Antibody design against a bacterial DUF3996 domain-containing protein

The binder, an antibody Fv, covers a patch of strands and neighbouring loops on a bacterial DUF3996 domain-containing protein. The patch mixes aromatic and aliphatic side chains with charged residues and exposed backbone.

Target: MIFILSLTLEAGMGWGERYFPPGEFLKVSFDRPFPLSLSLHHHTSSSTSFFRLPFTGGYGLKYKNLRVEAGGGGFLYMLERENMRKWGFLPLFYLSGGLYPREKIVLKITLEERLDGTLAPDFMAFSFGIEL

Starting design: VH: EVQLVQSGAEVKKPGESLKISCRGSGYTFTNYYIGWVRQMPGKGLEWMGIINPAYSRTRYSPSFQGQVTISADKSINTAYLQWSSLKASDTAMYYCARVKPQPSTIIQYMDYWGQGTLVTVSS VL: DIQMTQSPSSLSASVGDRVTITCRASQSGPIIINWYQQKPGKTPKLLIYADDVLQSGVPSRFSGSGSGTDFTLTISSLQPEDFATYYCQQFTPNGRSSFGQGTKVEIK

This is the structural model for those sequences.
């Protein structure tokens, strides 16, 4: 059994709840045989750091230079302050739209919704990606 | 100054409906959640549920799911707790409190409380 | 849902005593513990949030600690004004919460 991997490296910024400052992230994505991704996010609010490690899989459609993708997965997180460290896992759903202004270069908008019944709209990100 | 002002005491009979209110002032109402807490006479605090007024999203304690309705009108900075049919066991003090959410709603705490609304349900 | 069990249910102590109140969660997980004080006939008041952060205006004799399933509120030197019932509260990330049953502190 042979998998042909198509690798994309992304960097971007994302926003969550309205008091939550923007976080930066790096992402590695594989498009074949299905869209799969792993990323690392970091946010800081007050003296508390919030790290996320999302991993997702889904299904995508591409038409000319446009791409739409939807899927699910989860993220591990760490909440850290001087005298506190908490770990957890939360399920998520995502929807992503991408534009290829040139071959192997993609601009993406991604919306994430936590599947645990959160009280607020979740996460929106903008990213730039290079296919290898 | 942050304040939560609740509606006045109520005396009701079983089967009647009731809607009590909690008005927030001194802060941006849609930036915080409102939680509801019951305290039966001589008993401890019981979590009932929470609302994000910005999106009218709610979460109920399992004990209260289907028993009460939590709602909000963000145009007048007010949250509501409502029963369609009161029972004598609903006799209690009811508090609202402001809930401050922090990163992705992982840290939440109730920093300002309303004065309470005493609800008495008796035949 | 996560149940919170406080101990003791009540206690009597002298002014100046070190008082410790414990709160145990029914399961482990990424829970955050808050502590509240309620004096007779009054509304509850936040003392400590996020396990160990002292709310503004709360005396430094109050402290919080703990991890896993076991959490502690400590009053290092009990004062007459500390006569009250104390509650722990947990939140989960999805906005579900519960309180402990309370600990009544009486001053001898």
């Amino acid at each position: 059994m042979i998998f042909i991997l198509s690798l994309t490296l992304e960097a971007g910024m994302g926003w969550g709840e309205r008091y939550f400052p923007p976080g930066e992230f790096l992402k590695v994505s594989f498009d074949r045989p299905f869209p799969l991704s792993l990323s690392l996010h970091h946010h800081t609010s007050s003296s508390t750091s919030f790290f996320r490690l999302p991993f997702t899989g889904g299904y995508g459609l591409k038409y000319k230079n446009l791409r739409v993708e939807a899927g699910g997965g989860g993220f591990l997180y760490m909440l850290e302050r001087e005298n506190m460290r908490k770990w957890g896992f939360l399920p998520l759903f995502y929807l992503s739209g991408g534009l290829y202004p040139r071959e192997k270069i993609v601009l993406k908008i991604t919306l994430e919704e936590r599947l645990d019944g959160t009280l607020a709209p979740d996460f929106m990100a903008f990213s730039f990606g290079i296919e290898l | 100054e942050v304040q939560l002002v609740q509606s006045g005491a109520e005396v009701k009979k079983p089967g009647e409906s009731l809607k009590i209110s909690c008005r927030g002032s001194g802060y941006t109402f849609t930036n915080y959640y409102i939680g509801w807490v019951r305290q039966m006479p001589g008993k401890g605090l019981e979590w009932m549920g929470i609302i994000n007024p910005a999106y009218s999203r709610t979460r109920y304690s399992p004990s209260f799911q289907g028993q009460v309705t939590i709602s909000a009108d963000k145009s007048i900075n007010t949250a509501y707790l409502q029963w369609s049919s009161l029972k004598a066991s609903d006799t209690a003090m009811y508090y609202c409190a402001r809930v401050k959410p922090q990163p992705s709603t992982i840290i939440q705490y109730m920093d300002y409380w309303g004065q309470g609304t005493l609800v008495t349900v008796s035949s | 849902d996560i149940q919170m069990t406080q101990s003791p249910s009540s206690l009597s102590a002298s002014v100046g005593d070190r008082v410790t109140i414990t709160c145990r969660a029914s399961q482990s997980g990424p829970i955050i513990i808050n502590w509240y004080q309620q004096k007779p006939g009054k509304t509850p008041k936040l003392l400590i949030y996020a396990d160990d952060v002292l709310q503004s205006g709360v005396p430094s004799r109050f402290s919080g600690s703990g991890s896993g399933t076991d959490f502690t509120l400590t009053i290092s030197s009990l004062q007459p004004e500390d006569f009250a019932t104390y509650y722990c509260q947990q939140f989960t990330p999805n906005g579900r919460s519960s309180f402990g049953q309370g600990t009544k502190v009486e001053i001898k």

All structures and binding changes here are computed predictions, none confirmed by measurement. Numbering runs sequentially along each chain. Binder residues are labelled heavy or light, and unlabelled residues belong to the target.

Initially, heavy CDR3 lies against Phe20, Phe50, Tyr77, Leu79 and Arg114. Heavy CDR1 meets Arg18 and Tyr19, heavy CDR2 surrounds Leu119, and the light chain reaches Arg81, Lys86, Leu90 and Asp116.

Step 1. With heavy Thr105Met + light Pro93Asn, the binder is expected to bind about as tightly as the starting design. In heavy CDR3, methionine trades threonine's hydrogen bond to Arg114 for packing on Leu119. In light CDR3, asparagine keeps proline's Leu90 contact and backbone bond to Arg114, and adds a hydrogen bond to Tyr77. Gains and losses may cancel, and neither mutation is kept.

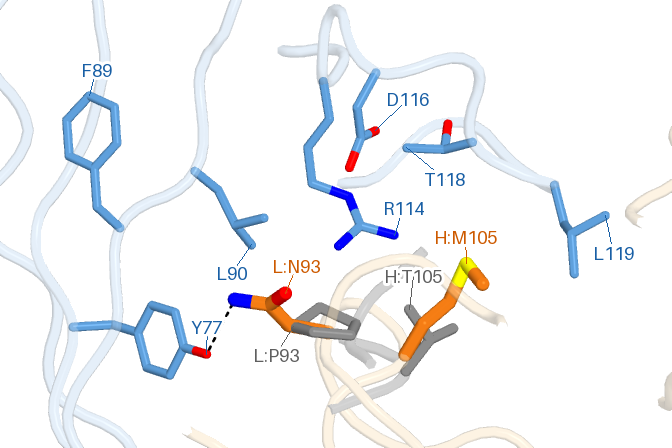
Light Pro93Asn + heavy Thr105Met near Tyr77, Arg114 and Leu119, with old side chains gray, new ones orange and target residues blue. Here and below, any dashes link polar atoms that lie close in one sampled model; a bond that most other predictions lack is treated as absent in the text.

Step 2. The binder with heavy Asn31Val + light Ala50Trp is a weaker predicted hit than the starting design. Heavy Asn31 hydrogen-bonds to Arg18, which valine's side chain cannot do, and tryptophan may crowd the spot where light Ala50's backbone binds Arg81. The variant cannot be placed reliably, so both explanations are tentative. The pair is dropped.

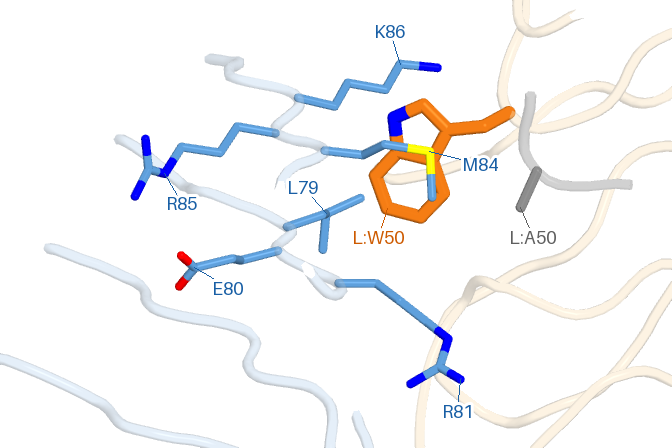
Light Ala50Trp beside Arg81, Met84 and Lys86.

Step 3. Assessed with heavy Arg57Lys + Arg59Gly + light Asp51Arg, the binder is predicted to underperform the starting design by a wide margin. Beforehand, the heavy CDR2 arginines bind Glu113 and the Gly117–Thr118 backbone, while light Asp51 forms a salt bridge with Lys86. No dependable pose emerges, though a positive charge facing Lys86 plausibly repels it. All three are discarded.

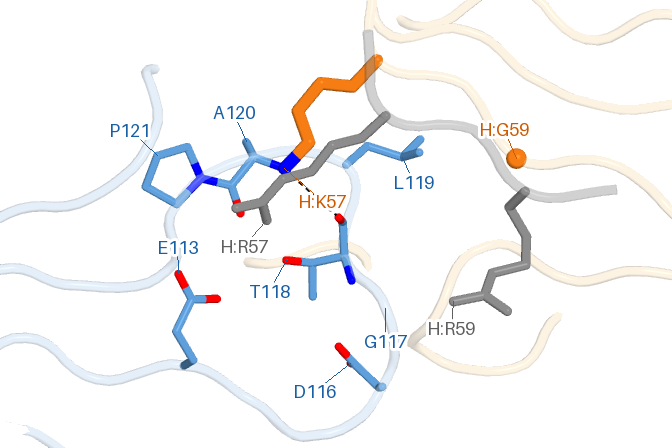
Heavy Arg57Lys + Arg59Gly near Glu113, Gly117 and Thr118.

Step 4. Once heavy Pro103Tyr + Ser104Thr is introduced, binding is expected to increase over the starting design. Proline touches Phe20 and Leu79, whereas the larger tyrosine spans Thr48, Phe50 and Leu79. Threonine preserves serine's Phe50 contact and backbone bond to Arg114 while picking up Phe20. Fuller coverage of this largely hydrophobic patch probably outweighs a lost bond between heavy Arg57 and Thr118. Both mutations are carried forward.

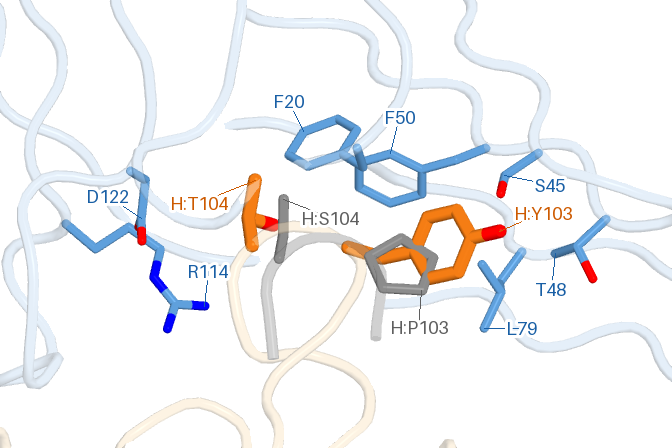
Heavy Pro103Tyr + Ser104Thr among Phe20, Thr48, Phe50 and Leu79.

Step 5. With heavy Arg59Gln + light Ile32Tyr, the binder is expected to bind about as tightly as the best design so far. Glutamine hydrogen-bonds to the backbone of Gly117, where arginine now only packs. In light CDR1, tyrosine extends isoleucine's Lys86 contact to Leu79 and Met84. Heavy Asn31 loses a backbone bond to Arg18, perhaps offsetting these additions. Neither mutation is retained.

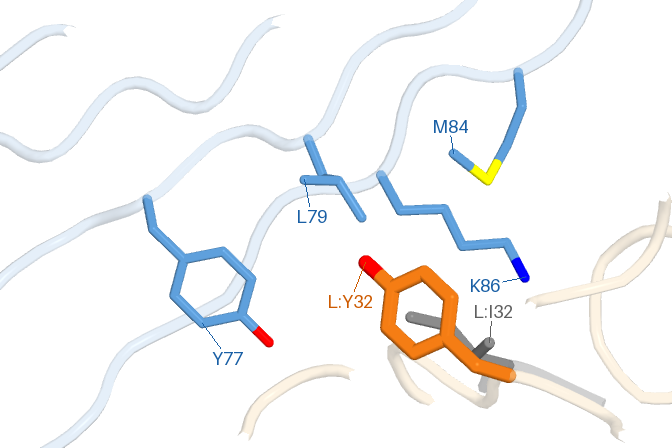
Light Ile32Tyr beside Leu79, Met84 and Lys86.

Step 6. The binder with light Asp51Asn + Pro93Arg is a far weaker predicted hit than the best design so far. Asparagine removes the charge that pairs with Lys86, and arginine puts a long, positive side chain where proline meets Leu90 and Arg114. Repulsion from Arg114 is conceivable, but the pose is too uncertain to show it. Both are dropped.

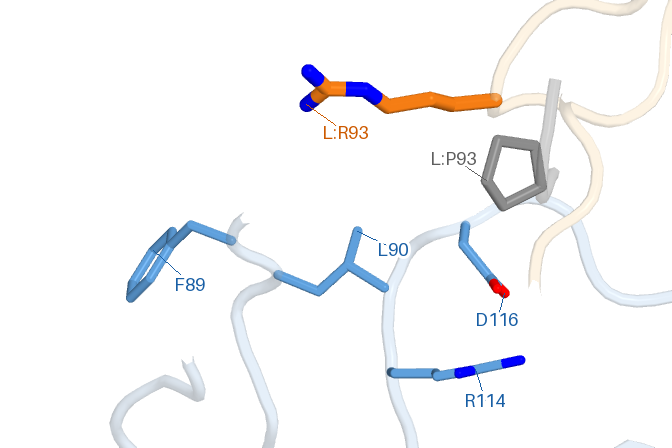
Light Pro93Arg near Leu90, Arg114 and Asp116.

Step 7. Assessed with heavy Thr104Gly + Ile106Leu, the binder is predicted to outperform the best design so far. Glycine gives up threonine's packing on Phe20 and Phe50, keeps the Arg114 bond and gains a backbone-to-backbone hydrogen bond with Tyr19. Lacking a side chain, it may let the loop settle closer. Leucine stays on Phe50 and Tyr77 and exchanges Leu90 for Leu79. Both are carried forward, their separate contributions unknown.

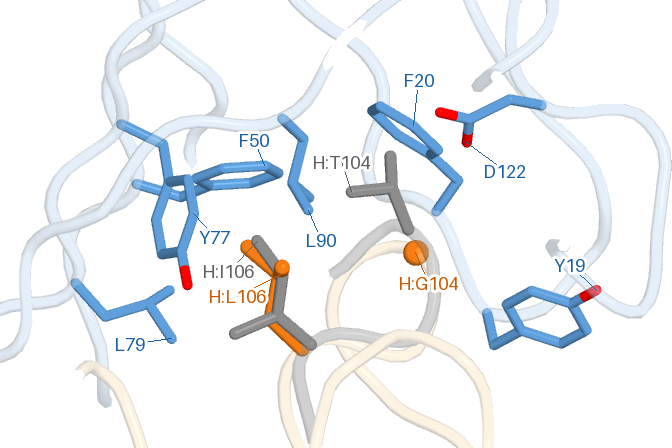
Heavy Thr104Gly + Ile106Leu among Tyr19, Phe20, Phe50, Tyr77 and Leu79.

Step 8. Once heavy Tyr103Ser + Ile107Leu is introduced, binding is expected to fall far below the best design so far. By now the tyrosine packs on Thr48, Phe50 and Leu79 and hydrogen-bonds to Ser45, Thr48 and the Tyr19 backbone. Serine merely grazes Phe20, and heavy Gly104 also loses Tyr19. Leucine preserves isoleucine's Leu79 contact, so the missing ring is the likelier cause. The pair is rejected.

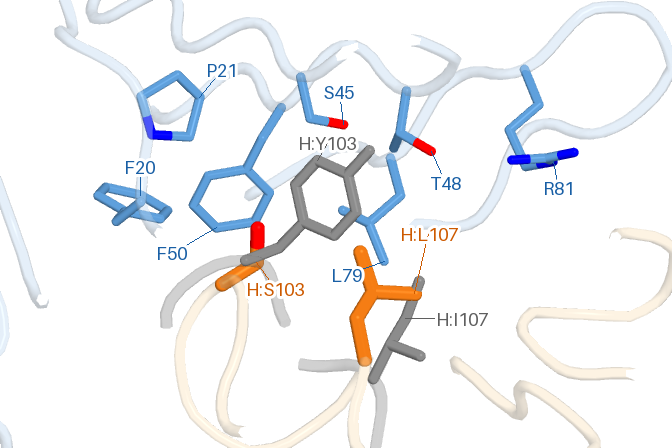
Heavy Tyr103Ser + Ile107Leu near Phe20, Thr48, Phe50 and Leu79.

Step 9. With heavy Lys100Asn + light Pro93Leu, the binder is expected to bind less tightly than the best design so far. Neither residue at heavy 100 touches the target consistently. Leucine keeps proline's Leu90 contact but loses the backbone bond to Arg114, and packing on Tyr19, Gly88 and Gly117 lapses elsewhere. Proline's rigidity may help position light CDR3, though an indirect effect from heavy 100 is possible. Neither is kept.

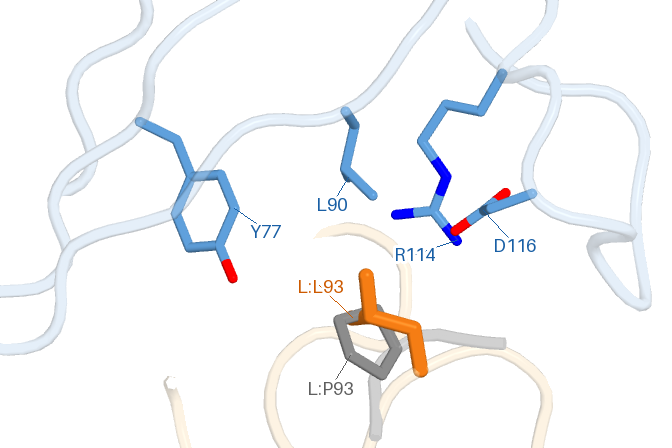
Light Pro93Leu beside Leu90 and Arg114.

Step 10. The binder with heavy Tyr33Phe + Thr58Leu + light Asp51Tyr is a predicted hit comparable to the best design so far. Phenylalanine loses tyrosine's hydrogen bond to Tyr19 but still packs on Tyr19 and Leu119, while heavy 58 only brushes Leu119 either way. Light Tyr51 replaces the Lys86 salt bridge with packing on Met84 and Lys86, although light CDR1 loses contacts. The ring may supply compensation that arginine and asparagine cannot. None is retained.

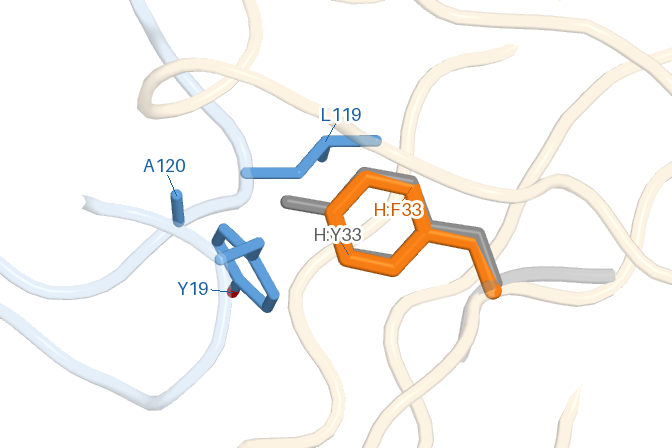
Heavy Tyr33Phe beside Tyr19 and Leu119.

Step 11. Assessed with heavy Thr105Pro + light Asn94Tyr, the binder is predicted to underperform the best design so far. Proline loses threonine's hydrogen bond to Arg114 and makes no lasting contact. Tyrosine packs on Leu90 and Asp116 but lacks asparagine's bond to the Asp116 backbone. Light Pro93 also lets go of Arg114, so a weakened polar network probably contributes. Both are discarded.

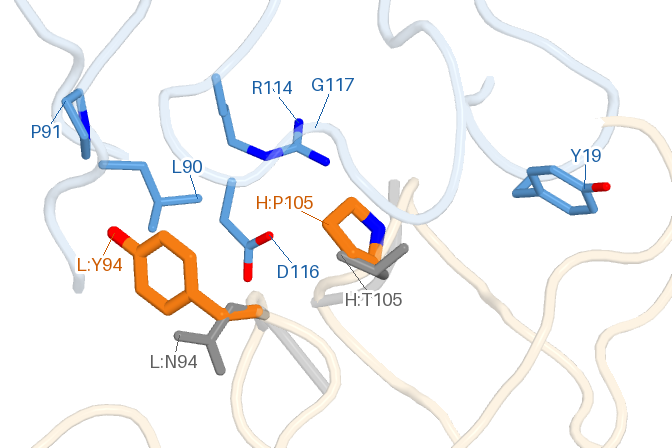
Light Asn94Tyr + heavy Thr105Pro near Leu90, Arg114 and Asp116.

Step 12. Once heavy Arg57Lys + light Asn94Gly is introduced, binding is expected to stay roughly level with the best design so far. Lysine packs on Leu119 as arginine does. Glycine surrenders the Asp116 hydrogen bond and only skims the surrounding loop. That bond therefore looks dispensable, and the lysine seems unlikely to explain step 3 alone. The pair is not kept.

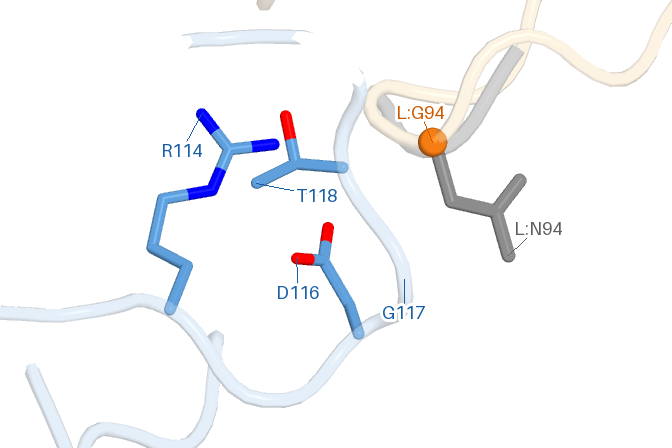
Light Asn94Gly beside Asp116, Gly117 and Thr118.

Step 13. With heavy Gly104Asp + light Pro93Ile, the binder is expected to bind much less tightly than the best design so far. Aspartate loses glycine's backbone bonds to Tyr19 and Arg114. Isoleucine packs on Tyr77 and Leu90 without proline's Arg114 bond, and heavy Thr105 loses Arg114 too. A charged side chain in this snug site may displace heavy CDR3, but either mutation could contribute. Both are dropped.

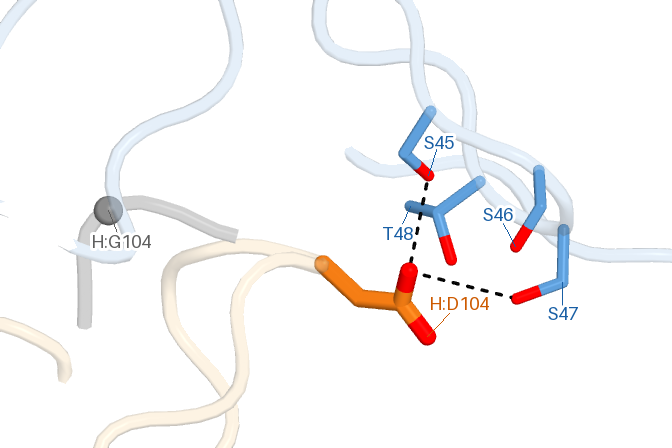
Heavy Gly104Asp near Ser45, Ser47 and Thr48, with the old binder laid onto the new pose.

Step 14. The binder with heavy Gly104Ser + light Pro93Leu is a far weaker predicted hit than the best design so far. Serine adds Phe20 packing and hydrogen bonds to Arg114 and Asp122, but loses the Tyr19 backbone bond. Leucine this time keeps both of proline's contacts. The drop exceeds that of step 9, which shares the leucine, suggesting that close backbone pairing is worth more than serine's additions. Neither is retained.

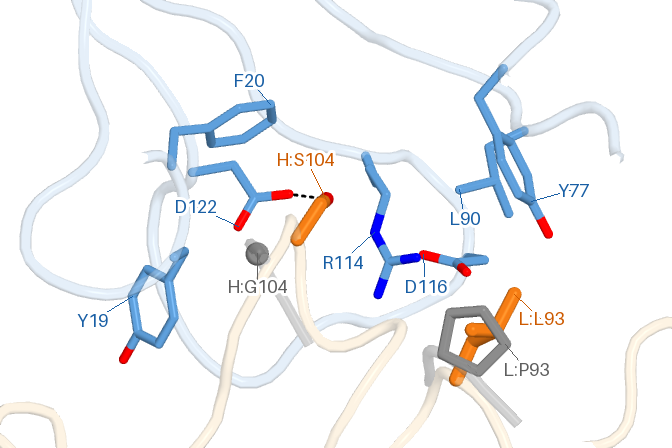
Heavy Gly104Ser + light Pro93Leu near Tyr19, Leu90, Arg114 and Asp122.

Step 15. Assessed with heavy Gln102Phe + Thr105Tyr, the binder is predicted to underperform the best design so far. Phenylalanine packs on Tyr19, which glutamine scarcely reaches, and tyrosine exchanges threonine's Arg114 hydrogen bond for packing on Arg114 and Asp122. Heavy Tyr33 loses its packing on Tyr19 and heavy Gly104 its backbone bond, so the rings may disturb the existing fit. Both are rejected.

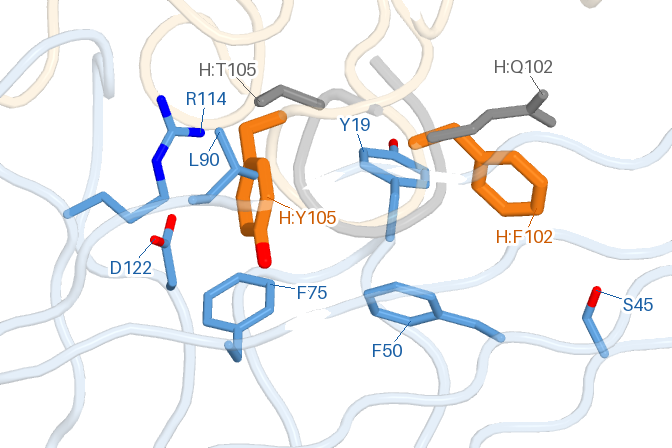
Heavy Gln102Phe + Thr105Tyr near Tyr19, Arg114 and Asp122.

Step 16. Once heavy Asn31Glu + Met110Leu + light Arg96Ile is introduced, binding is expected to increase over the best design so far. In heavy CDR1, glutamate keeps asparagine's packing on Arg18 but not its hydrogen bond. The other two positions make no stable target contact before or after. The contacts do not explain the gain, though a more negative binder might suit the nearby arginines. All three are kept.

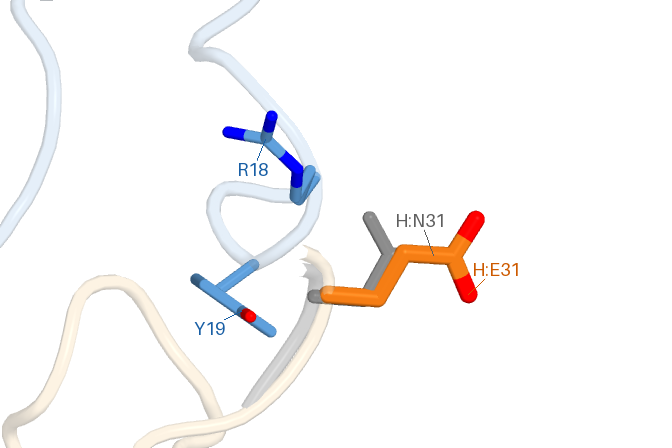
Heavy Asn31Glu beside Arg18 and Tyr19.

The overall best is the design from step 16, with a confidently modelled interface and predicted binding far better than at the start. It carries heavy Asn31Glu + Pro103Tyr + Ser104Gly + Ile106Leu + Met110Leu + light Arg96Ile.

Final design: VH: EVQLVQSGAEVKKPGESLKISCRGSGYTFTEYYIGWVRQMPGKGLEWMGIINPAYSRTRYSPSFQGQVTISADKSINTAYLQWSSLKASDTAMYYCARVKPQYGTLIQYLDYWGQGTLVTVSS VL: DIQMTQSPSSLSASVGDRVTITCRASQSGPIIINWYQQKPGKTPKLLIYADDVLQSGVPSRFSGSGSGTDFTLTISSLQPEDFATYYCQQFTPNGISSFGQGTKVEIK

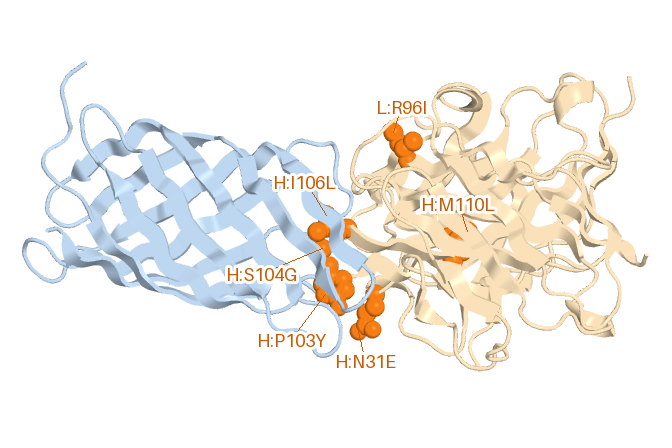
The whole final complex, with the target pale blue, the binder pale orange and side chains that differ from the start as orange spheres.

Against this target, the predictions favor an interface centred on heavy CDR3: tyrosine at heavy 103 across Thr48, Phe50 and Leu79, glycine at heavy 104 against the Tyr19 backbone, and aliphatic side chains at heavy 106 and 107 on the hydrophobic strands. Arg114 is served by heavy Thr105 and the backbones of heavy Gly104 and light Pro93, although methionine and asparagine, respectively, are tolerated together in place of the threonine and proline.

Around this centre, the favored design keeps an aromatic ring at heavy 33 on Tyr19 and Leu119, heavy CDR2 around Leu119, and aspartates at light 51 and 52 facing Lys86 and Arg81. Tyrosine is a possible alternative at light 51.

The predictions disfavor shrinking heavy 103 to serine, restoring a side chain at heavy 104, proline or tyrosine at heavy 105, arginine or asparagine at light 51, and arginine, leucine or isoleucine at light 93. Each was tried alongside other mutations, so these cautions are inferences. Extra contacts appear to help little when they cost the backbone bonds to Tyr19 and Arg114.